The target is the plasmid mobilization relaxosome protein MobC from Bacteroidales.

Target sequence: MTLTKRISKHGRKPKPEWQRLRNEIKLHLDDGNYAVVKDMAREAGLSLNKFITRAVMGATIRKALTEEEYSMVRSLQGIANNLNQLARCANGMGFDTVASKVDSLLTTTLGLLSKFRM

Starting nanobody, numbered sequentially along the chain: QVQLQESGGGLVQAGGSLRLSCAGSGRIDSSFLMAWFRQAPGKEREFVSSIRLSNGSTVYRDSVKGRFTIARDNAANAVYLQMNSLKPEDTAVYYCAAVNKDRLEIYWGQGTQVTVSS

This is the structural model for those sequences.
Amino acid sequence: MTLTKRISKHGRKPKPEWQRLRNEIKLHLDDGNYAVVKDMAREAGLSLNKFITRAVMGATIRKALTEEEYSMVRSLQGIANNLNQLARCANGMGFDTVASKVDSLLTTTLGLLSKFRM
Amino acid sequence: QVQLQESGGGLVQAGGSLRLSCAGSGRIDSSFLMAWFRQAPGKEREFVSSIRLSNGSTVYRDSVKGRFTIARDNAANAVYLQMNSLKPEDTAVYYCAAVNKDRLEIYWGQGTQVTVSS
Repeated sequence: MTLTKRISKHGRKPKPEWQRLRNEIKLHLDDGNYAVVKDMAREAGLSLNKFITRAVMGATIRKALTEEEYSMVRSLQGIANNLNQLARCANGMGFDTVASKVDSLLTTTLGLLSKFRM
Repeated sequence: QVQLQESGGGLVQAGGSLRLSCAGSGRIDSSFLMAWFRQAPGKEREFVSSIRLSNGSTVYRDSVKGRFTIARDNAANAVYLQMNSLKPEDTAVYYCAAVNKDRLEIYWGQGTQVTVSS
């Protein structure tokens, strides 16, 4: 997200030189999200800039997946889909033991995928 | 939204028994597969056992076959893992999982510690 500078110059004036707010970030929000953030800042008694700064500095962000990790996630999703289809086919044929083992593989695969939720 | 809560963990001597319970809330129907996973310190979370809710079919990790039994109690909306002949290598945090096979979604409990001393 990119934050656009919206702070009044007067709100920053008493700060020492080394703490001046010199960097600008441009942020685009849809109308609904903008209204929510505006209300949250008002309830906290903060300007939009101060509210957003405090929220970002206190937030925890998960590392973005690499290209290789995204490729692996897509492959695992395909495997999970295929395993589910095989389990349904085996169950429809009355191969209950095979269907159950395939279900356990599906469960393991979905468990692995859950590690990359984001 | 599915929520799961494990209980029944604890400290037990090798050769002993424990019974883990997983209470479920939310929409858990016959399309679900319920499972137990475990995670030892420094290791990846691993599949232990599962039960298909539609017909009661079960699967076990080879290392627990004959010692562990997964069962359901439809009246209590609960799944159990009876663990007999416990070994120190069974020491782990045990997690209950619910798999919605229609949506390919997995839901996790918070985990319960099982510690098996020599």

All structures and changes in binding described here are computed predictions, and none has been checked by experiment.

The first step is p.Lys101Gly in the binder's CDR3, and the variant is predicted to bind more weakly than the start. Binder Lys101 forms a salt bridge with target Asp103 and a backbone hydrogen bond to target Asn84. Glycine cannot supply the charge, which may be the cost in this setting, but the variant has no reliable bound model to inspect. The starting design stays.

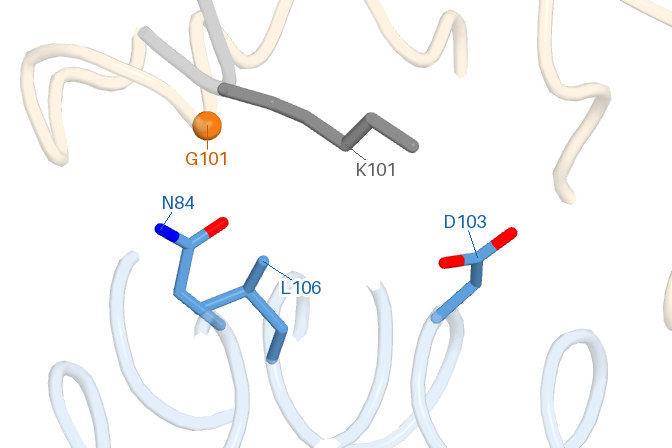
The p.Lys101Gly swap, with the old side chain in gray, the new residue in orange, and target Asn84, Asp103 and Leu106 in blue. Dashes in these pictures mark polar contacts in a single prediction; only those that persist from model to model count as bonds in the text.

Pairing p.Thr58His in CDR2 with p.Glu105Ala in CDR3 gives a better predicted binder. Thr58 has no steady partner, whereas His58 grazes target Ser100; binder position 105 only brushes target Leu110 before and after. Meanwhile binder Arg52 loses its hydrogen bond to the backbone of target Ala99, and binder Val59 leaves target Ser104. These contacts do not explain the gain. Both swaps are carried forward.

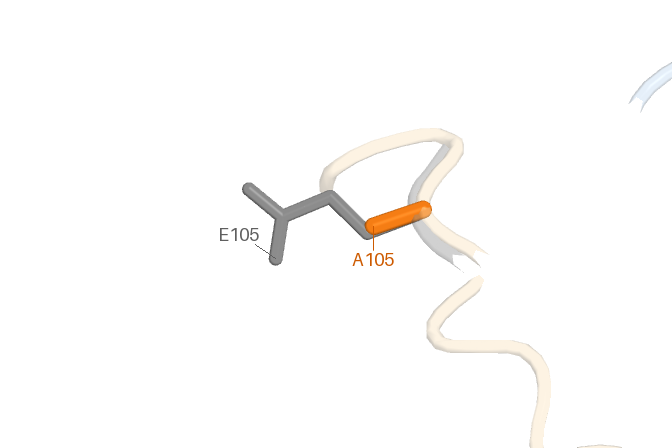
The p.Glu105Ala swap, with no target residue near enough to draw.

With p.His58Lys in CDR2 and p.Leu104Phe in CDR3, the modelled interaction gets much weaker than in the best design so far. Binder His58 only skims target Ser100, while binder Leu104 rests against target Asn81, Asn84 and Leu106. A rigid ring may fit poorly there, or the added charge may be unwelcome, but no dependable pose emerges to help decide. Neither swap is kept.

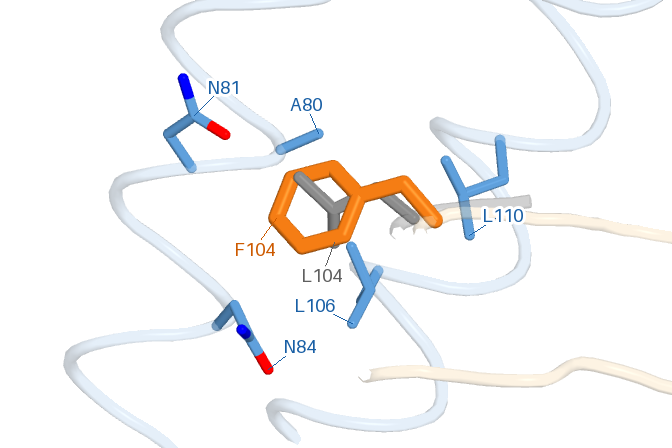
The p.Leu104Phe swap beside target Ala80, Asn81, Asn84, Leu106 and Leu110.

The next step combines p.Arg52Ser in CDR2 with p.Val99Ile in CDR3 and comes out far behind in the prediction. Serine cannot replace the arginine's salt bridge to target Asp103, and isoleucine adds bulk where valine already meets target Thr107. Either could be why the variant finds no convincing placement, and both are dropped.

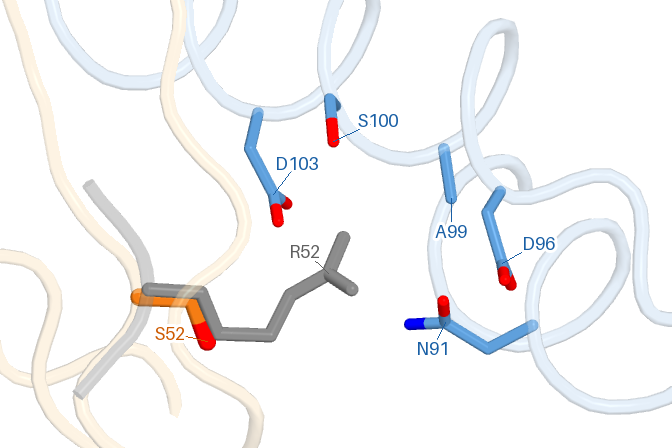
The p.Arg52Ser swap with target Asn91, Asp96, Ala99, Ser100 and Asp103.

Making p.Val59Phe in CDR2 together with p.Lys101Gly is predicted to stabilize the complex. Valine reaches only target Ser100, whereas the broad phenyl ring lies across target Ser100, Lys101 and Ser104. Binder Gly101 gives up the salt bridge to target Asp103 and contact with target Leu106, but keeps the hydrogen bond to target Asn84, which needs no side chain. Elsewhere, binder Phe47 gains target Thr107, and binder Arg52 and Asn55 engage target Asn91. Binder Phe37 leaves target Thr108, and binder Leu104 leaves target Asn84 and Leu106.

Since the glycine alone is unfavorable in the starting design, the ring plausibly helps, but the background has also changed and neither swap is isolated here. Both join the best design so far.

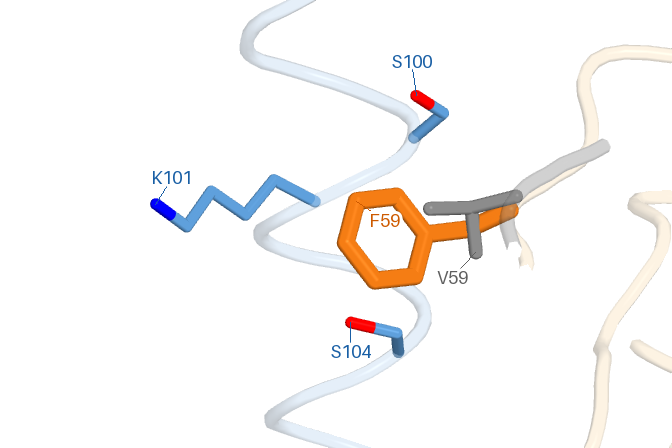
The p.Val59Phe swap beside target Ser100, Lys101 and Ser104.

In CDR1, p.Asp29Ser leaves predicted binding about the same. Neither side chain holds a lasting contact with MobC, which fits the indifference to charge here. A hydrogen bond from binder Asp102 to target Asn84 disappears without evident cost. The swap is not adopted.

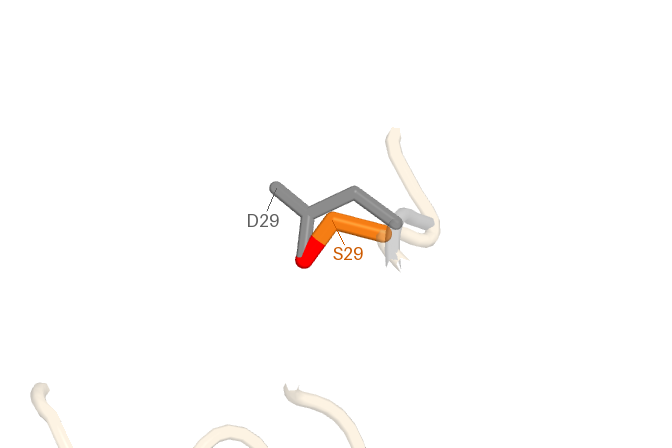
The p.Asp29Ser swap, with no target residue within drawing range.

The pair p.Leu33Asn in CDR1 and p.Ser50Asp in CDR2 is predicted to bind much more weakly. Leucine sits against target Asp103, which asparagine hardly reaches. Binder Ser50 lightly touches target Asp103, Ser104 and Thr107, while its replacement presses on target Ser104. Binder Arg52 also loses target Asn91. A carboxylate near target Asp103 could be repelled, though the lost leucine contact may matter too. The pair is discarded.

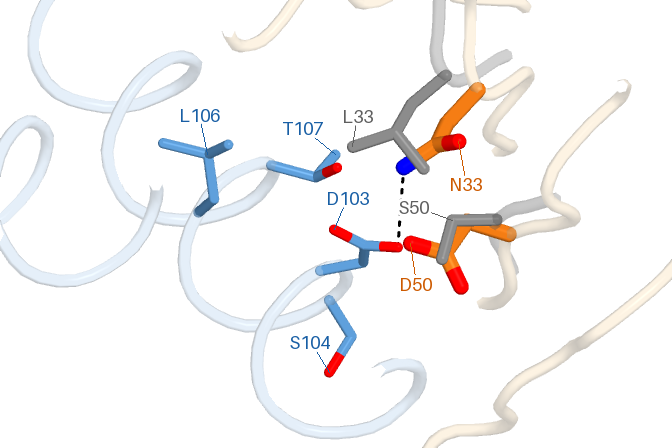
The p.Ser50Asp and p.Leu33Asn swaps with target Asp103, Ser104, Leu106 and Thr107.

Two CDR3 swaps, p.Val99Ile and p.Leu104Val, make a far poorer predicted binder. In the best design so far, Val99 meets target Thr107, and Leu104 meets target Ala80 and Asn81. The variant cannot be placed with confidence and is set aside. Both swaps preserve hydrophobic character, so size or shape probably matters at one or both sites.

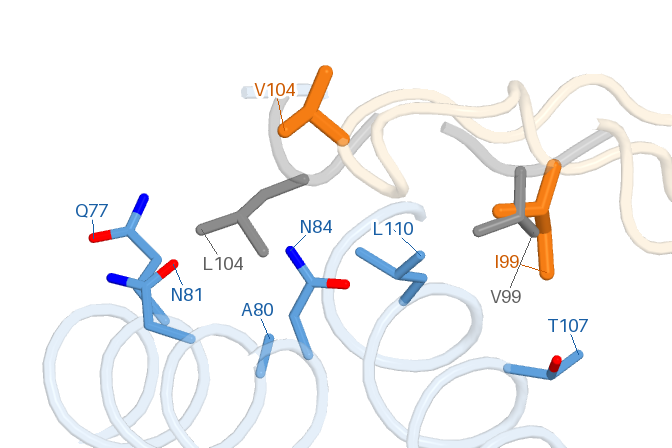
The p.Leu104Val and p.Val99Ile swaps with target Gln77, Ala80, Asn81, Asn84, Thr107 and Leu110.

On its own, p.Phe59Leu is predicted to destabilize the complex greatly. The ring spans target Ser100, Lys101 and Ser104, and with leucine there is no trustworthy bound arrangement. Hydrophobicity alone appears insufficient for this stretch of helix, and binder Phe59 stays.

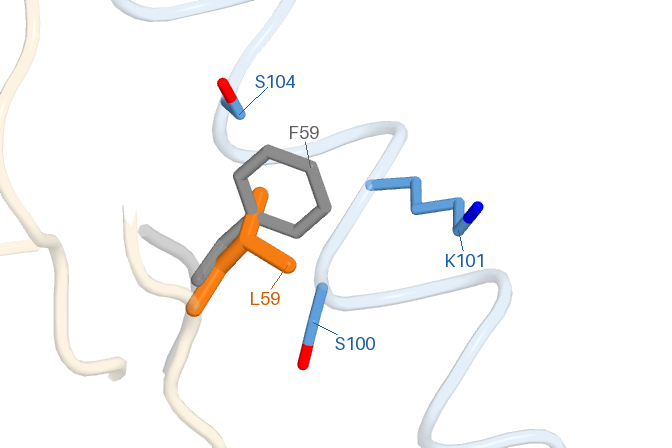
The p.Phe59Leu swap facing target Ser100, Lys101 and Ser104.

Introducing p.Leu33His and p.Val99Gln makes the modelled interaction much weaker. Histidine keeps the contact with target Asp103 and adds a hydrogen bond to it. Glutamine does likewise at target Thr107 and also reaches target Leu110, while binder Phe47 loses target Thr107. Polar groups must shed water to enter an interface, and these new bonds may not repay that cost. Neither swap is retained.

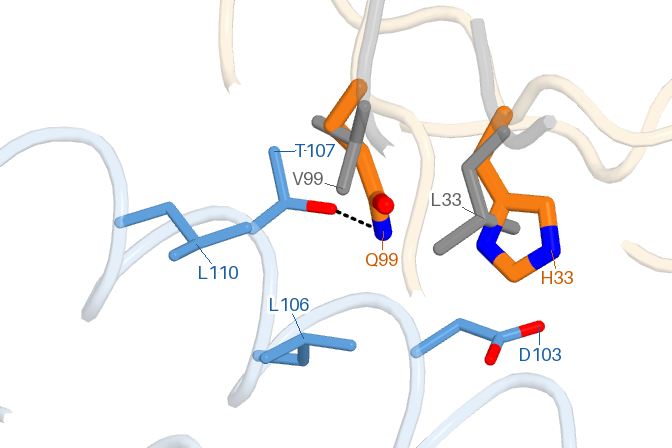
The p.Val99Gln and p.Leu33His swaps near target Asp103, Leu106, Thr107 and Leu110.

A step with p.Leu33Arg in CDR1 and p.Asn55Gly in CDR2 comes out about level in the prediction. Arginine still leans on target Asp103 and adds a salt bridge to it, while glycine gives up the hydrogen bond to target Asn91. A gain and a loss may cancel, or both may be small. The binder keeps Leu33 and Asn55.

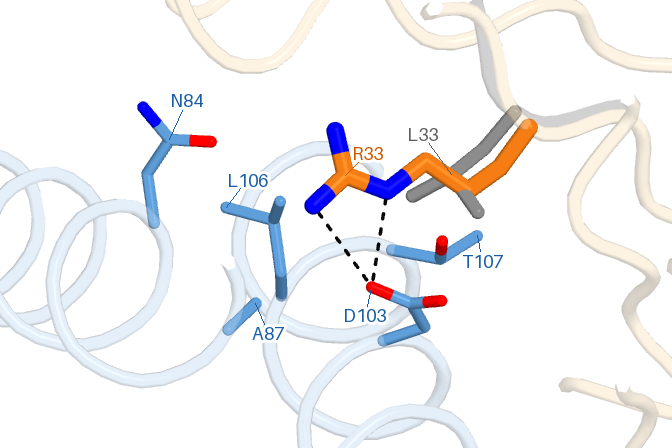
The p.Leu33Arg swap with target Asn84, Ala87, Asp103, Leu106 and Thr107.

With p.Arg52Asn alone, the nanobody is predicted to bind far more weakly. Arginine lies against target Asn91 and pairs its charge with target Asp103. The shorter, neutral asparagine yields no reliable pose, suggesting that reach, charge or both are needed. Binder Arg52 remains.

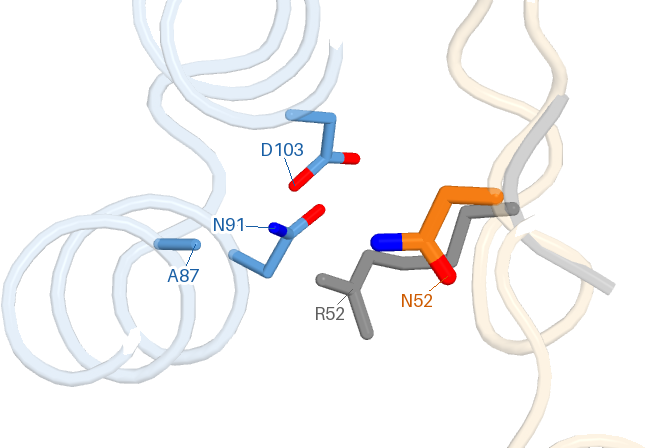
The p.Arg52Asn variant laid onto the earlier design's pose, with target Ala87, Asn91 and Asp103.

Combining p.Ser50Trp and p.Phe59Leu in CDR2 gives a much poorer predicted binder, with no credible placement on MobC. Tryptophan may crowd the space that serine occupies beside target Asp103, Ser104 and Thr107. However, trading the Phe59 ring for leucine is already very costly alone, so the tryptophan's share is unknown. Both are dropped.

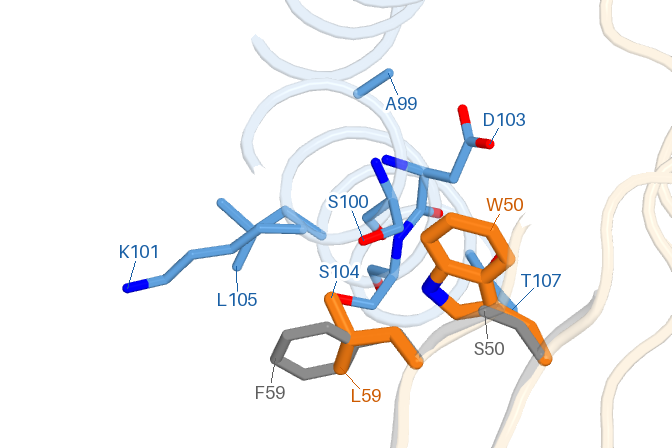
The p.Phe59Leu and p.Ser50Trp variant laid onto the earlier design's pose, with target residues including Ser100, Lys101, Asp103, Ser104 and Thr107.

After p.Phe59Thr, the modelled interaction is essentially unchanged. Threonine keeps contact with target Ser100 and Ser104 but not target Lys101. An aromatic ring therefore seems optional, and the contacts do not explain why threonine is tolerated when leucine is not. The best design so far retains Phe59.

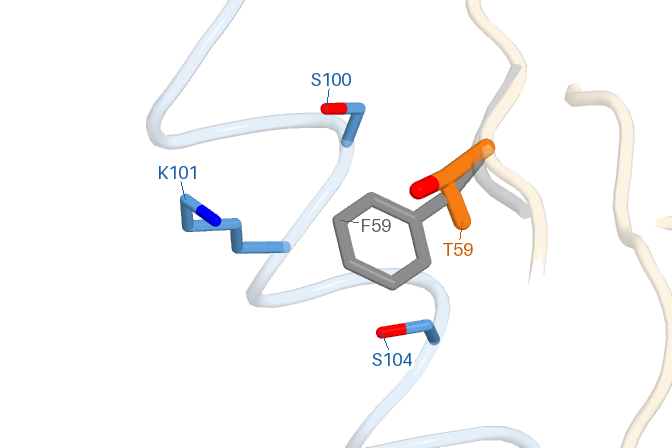
The p.Phe59Thr swap next to target Ser100, Lys101 and Ser104.

Also in CDR2, p.Ser57Asn is predicted to make the nanobody bind more tightly. Serine only grazes target Asn91, Asp96 and Ser100. Asparagine hydrogen bonds to both Asn91 and Asp96 of the target and rests against the latter. Its slightly longer side chain, with an amide that can donate and accept hydrogen bonds, probably bridges a gap that serine cannot. This single swap is carried forward.

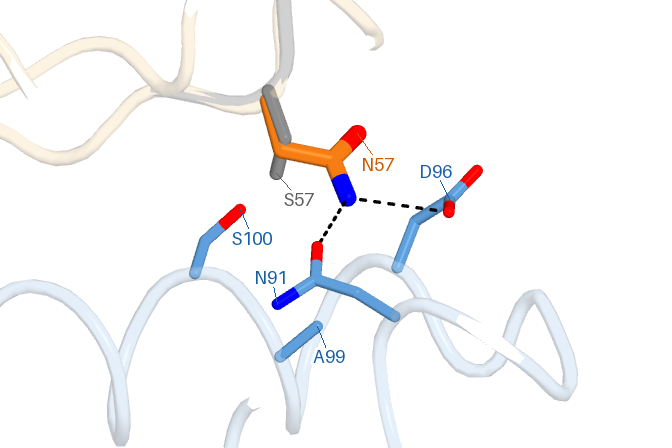
The p.Ser57Asn swap among target Asn91, Asp96, Ala99 and Ser100.

Together, p.Ser50Pro in CDR2 and p.Gly101Leu in CDR3 come out far behind in the prediction. Proline removes a backbone hydrogen bond donor and may distort the binder near target Asp103, Ser104 and Thr107. Leucine may disturb the loop where glycine's backbone bonds to target Asn84. With no dependable model of the complex, both ideas remain conjecture, and neither swap is kept.

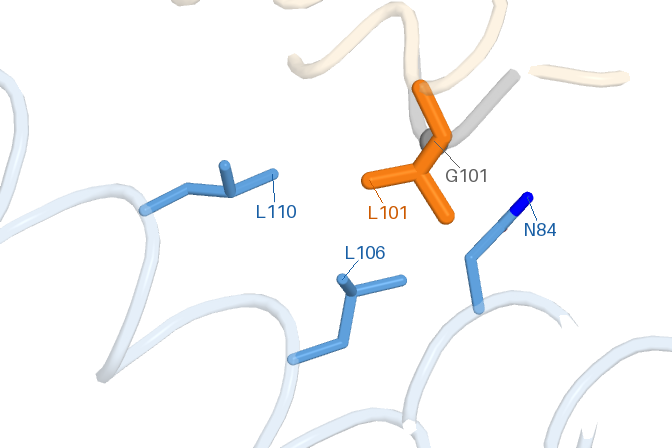
The p.Gly101Leu swap laid onto the earlier design's pose, with target Asn84, Leu106 and Leu110.

The CDR3 swap p.Val99Thr is predicted to destabilize the complex severely. Threonine has nearly valine's shape, with a hydroxyl replacing a methyl, yet it meets target Leu110 instead of Thr107 and the binder shifts. Framework Phe37 moves from target Thr107 to Leu110 and Gly111, and binder Leu33 gains target Leu106. Binder Phe47 and Arg52 lose target Ser104 and Asn91, respectively. A nonpolar group here probably helps hold the binder in register along the helix, and Val99 stays.

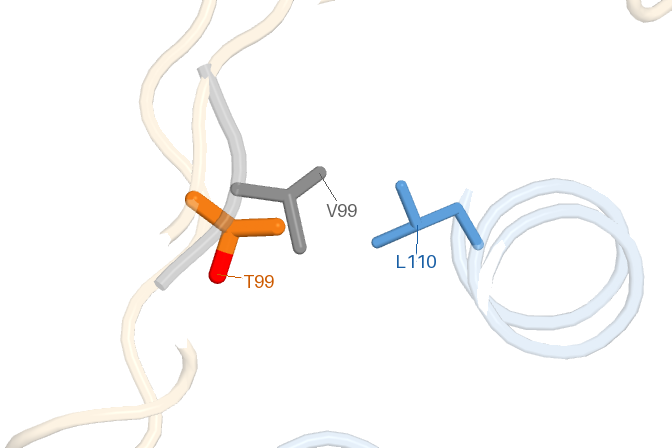
The p.Val99Thr swap near target Leu110, with the old binder laid onto the new pose.

Tried again with Asn57 now in the binder, p.Arg52Asn makes the modelled interaction much weaker. Arginine's contacts with target Asn91 and Asp103, including the salt bridge, vanish, and asparagine finds no steady partner. The binder moves, losing the hydrogen bond from its Asn57 to target Asn91 and the backbone hydrogen bond from its His58 to target Ser100. The arginine seems to anchor its CDR2 neighbors, and it is retained.

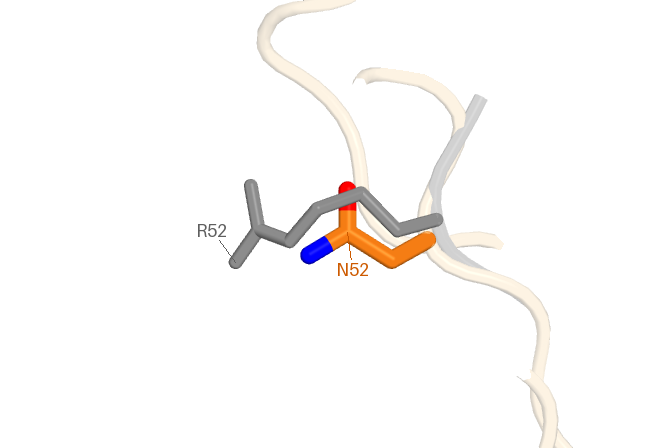
The p.Arg52Asn swap with the old binder laid onto the new pose and no target residue close enough to show.

With p.Arg52Lys, the design is a far poorer predicted binder and has no well-defined pose. Lysine preserves the positive charge, so charge alone appears insufficient. Arginine's longer reach and flat guanidinium group may be what lets it engage target Asn91 and Asp103 together. The swap is rejected.

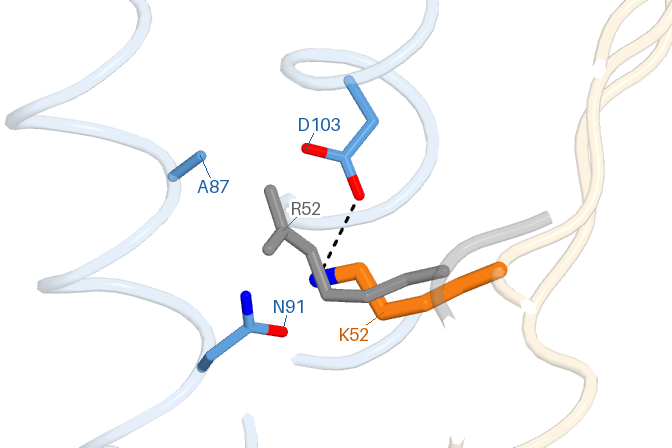
The p.Arg52Lys swap with target Ala87, Asn91 and Asp103.

The best design overall carries p.Ser57Asn, p.Thr58His, p.Val59Phe, p.Lys101Gly and p.Glu105Ala. It is predicted to bind much more tightly than the start, and its interface is modelled with confidence.

Final sequence: QVQLQESGGGLVQAGGSLRLSCAGSGRIDSSFLMAWFRQAPGKEREFVSSIRLSNGNHFYRDSVKGRFTIARDNAANAVYLQMNSLKPEDTAVYYCAAVNGDRLAIYWGQGTQVTVSS

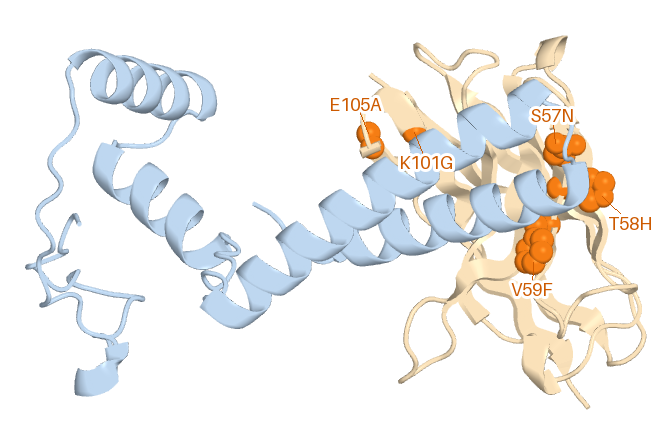
The whole final complex, with the target in pale blue, the binder in pale orange, and side chains that differ from the start as orange spheres.

Against this helical surface of MobC, the predictions favor a polar CDR2 network beside closely fitted nonpolar contacts. The clearest preferences are arginine at binder position 52 for target Asp103 and Asn91, asparagine at 57 for target Asn91 and Asp96, and valine at 99 for target Thr107. At binder position 59, either phenylalanine or threonine suits target Ser100 and Ser104.

The favored design also sets Leu33 against target Asp103, Leu104 against target Ala80, Asn81 and Leu110, and Ile106 against target Leu110. Binder Asn55 hydrogen bonds to target Asn91, the His58 backbone to target Ser100, and both Asp102 and the Gly101 backbone to target Asn84. From the framework, Phe37 and Phe47 cover target Thr107, Trp108 meets target Gly111 and Ser114, and Glu44 pairs with target Lys115. These are modelled contacts whose individual worth in this design is untested.

The predictions argue against replacing binder Arg52, even with lysine, against a polar side chain at 99, and against leucine at 59. More tentatively, since the evidence comes from paired swaps, they favor keeping the binder's small Ser50 and its Leu104. Added hydrogen bonds appear most useful where a loosely touching residue can reach polar partners, and a poor trade where they replace a nonpolar side chain that already fits.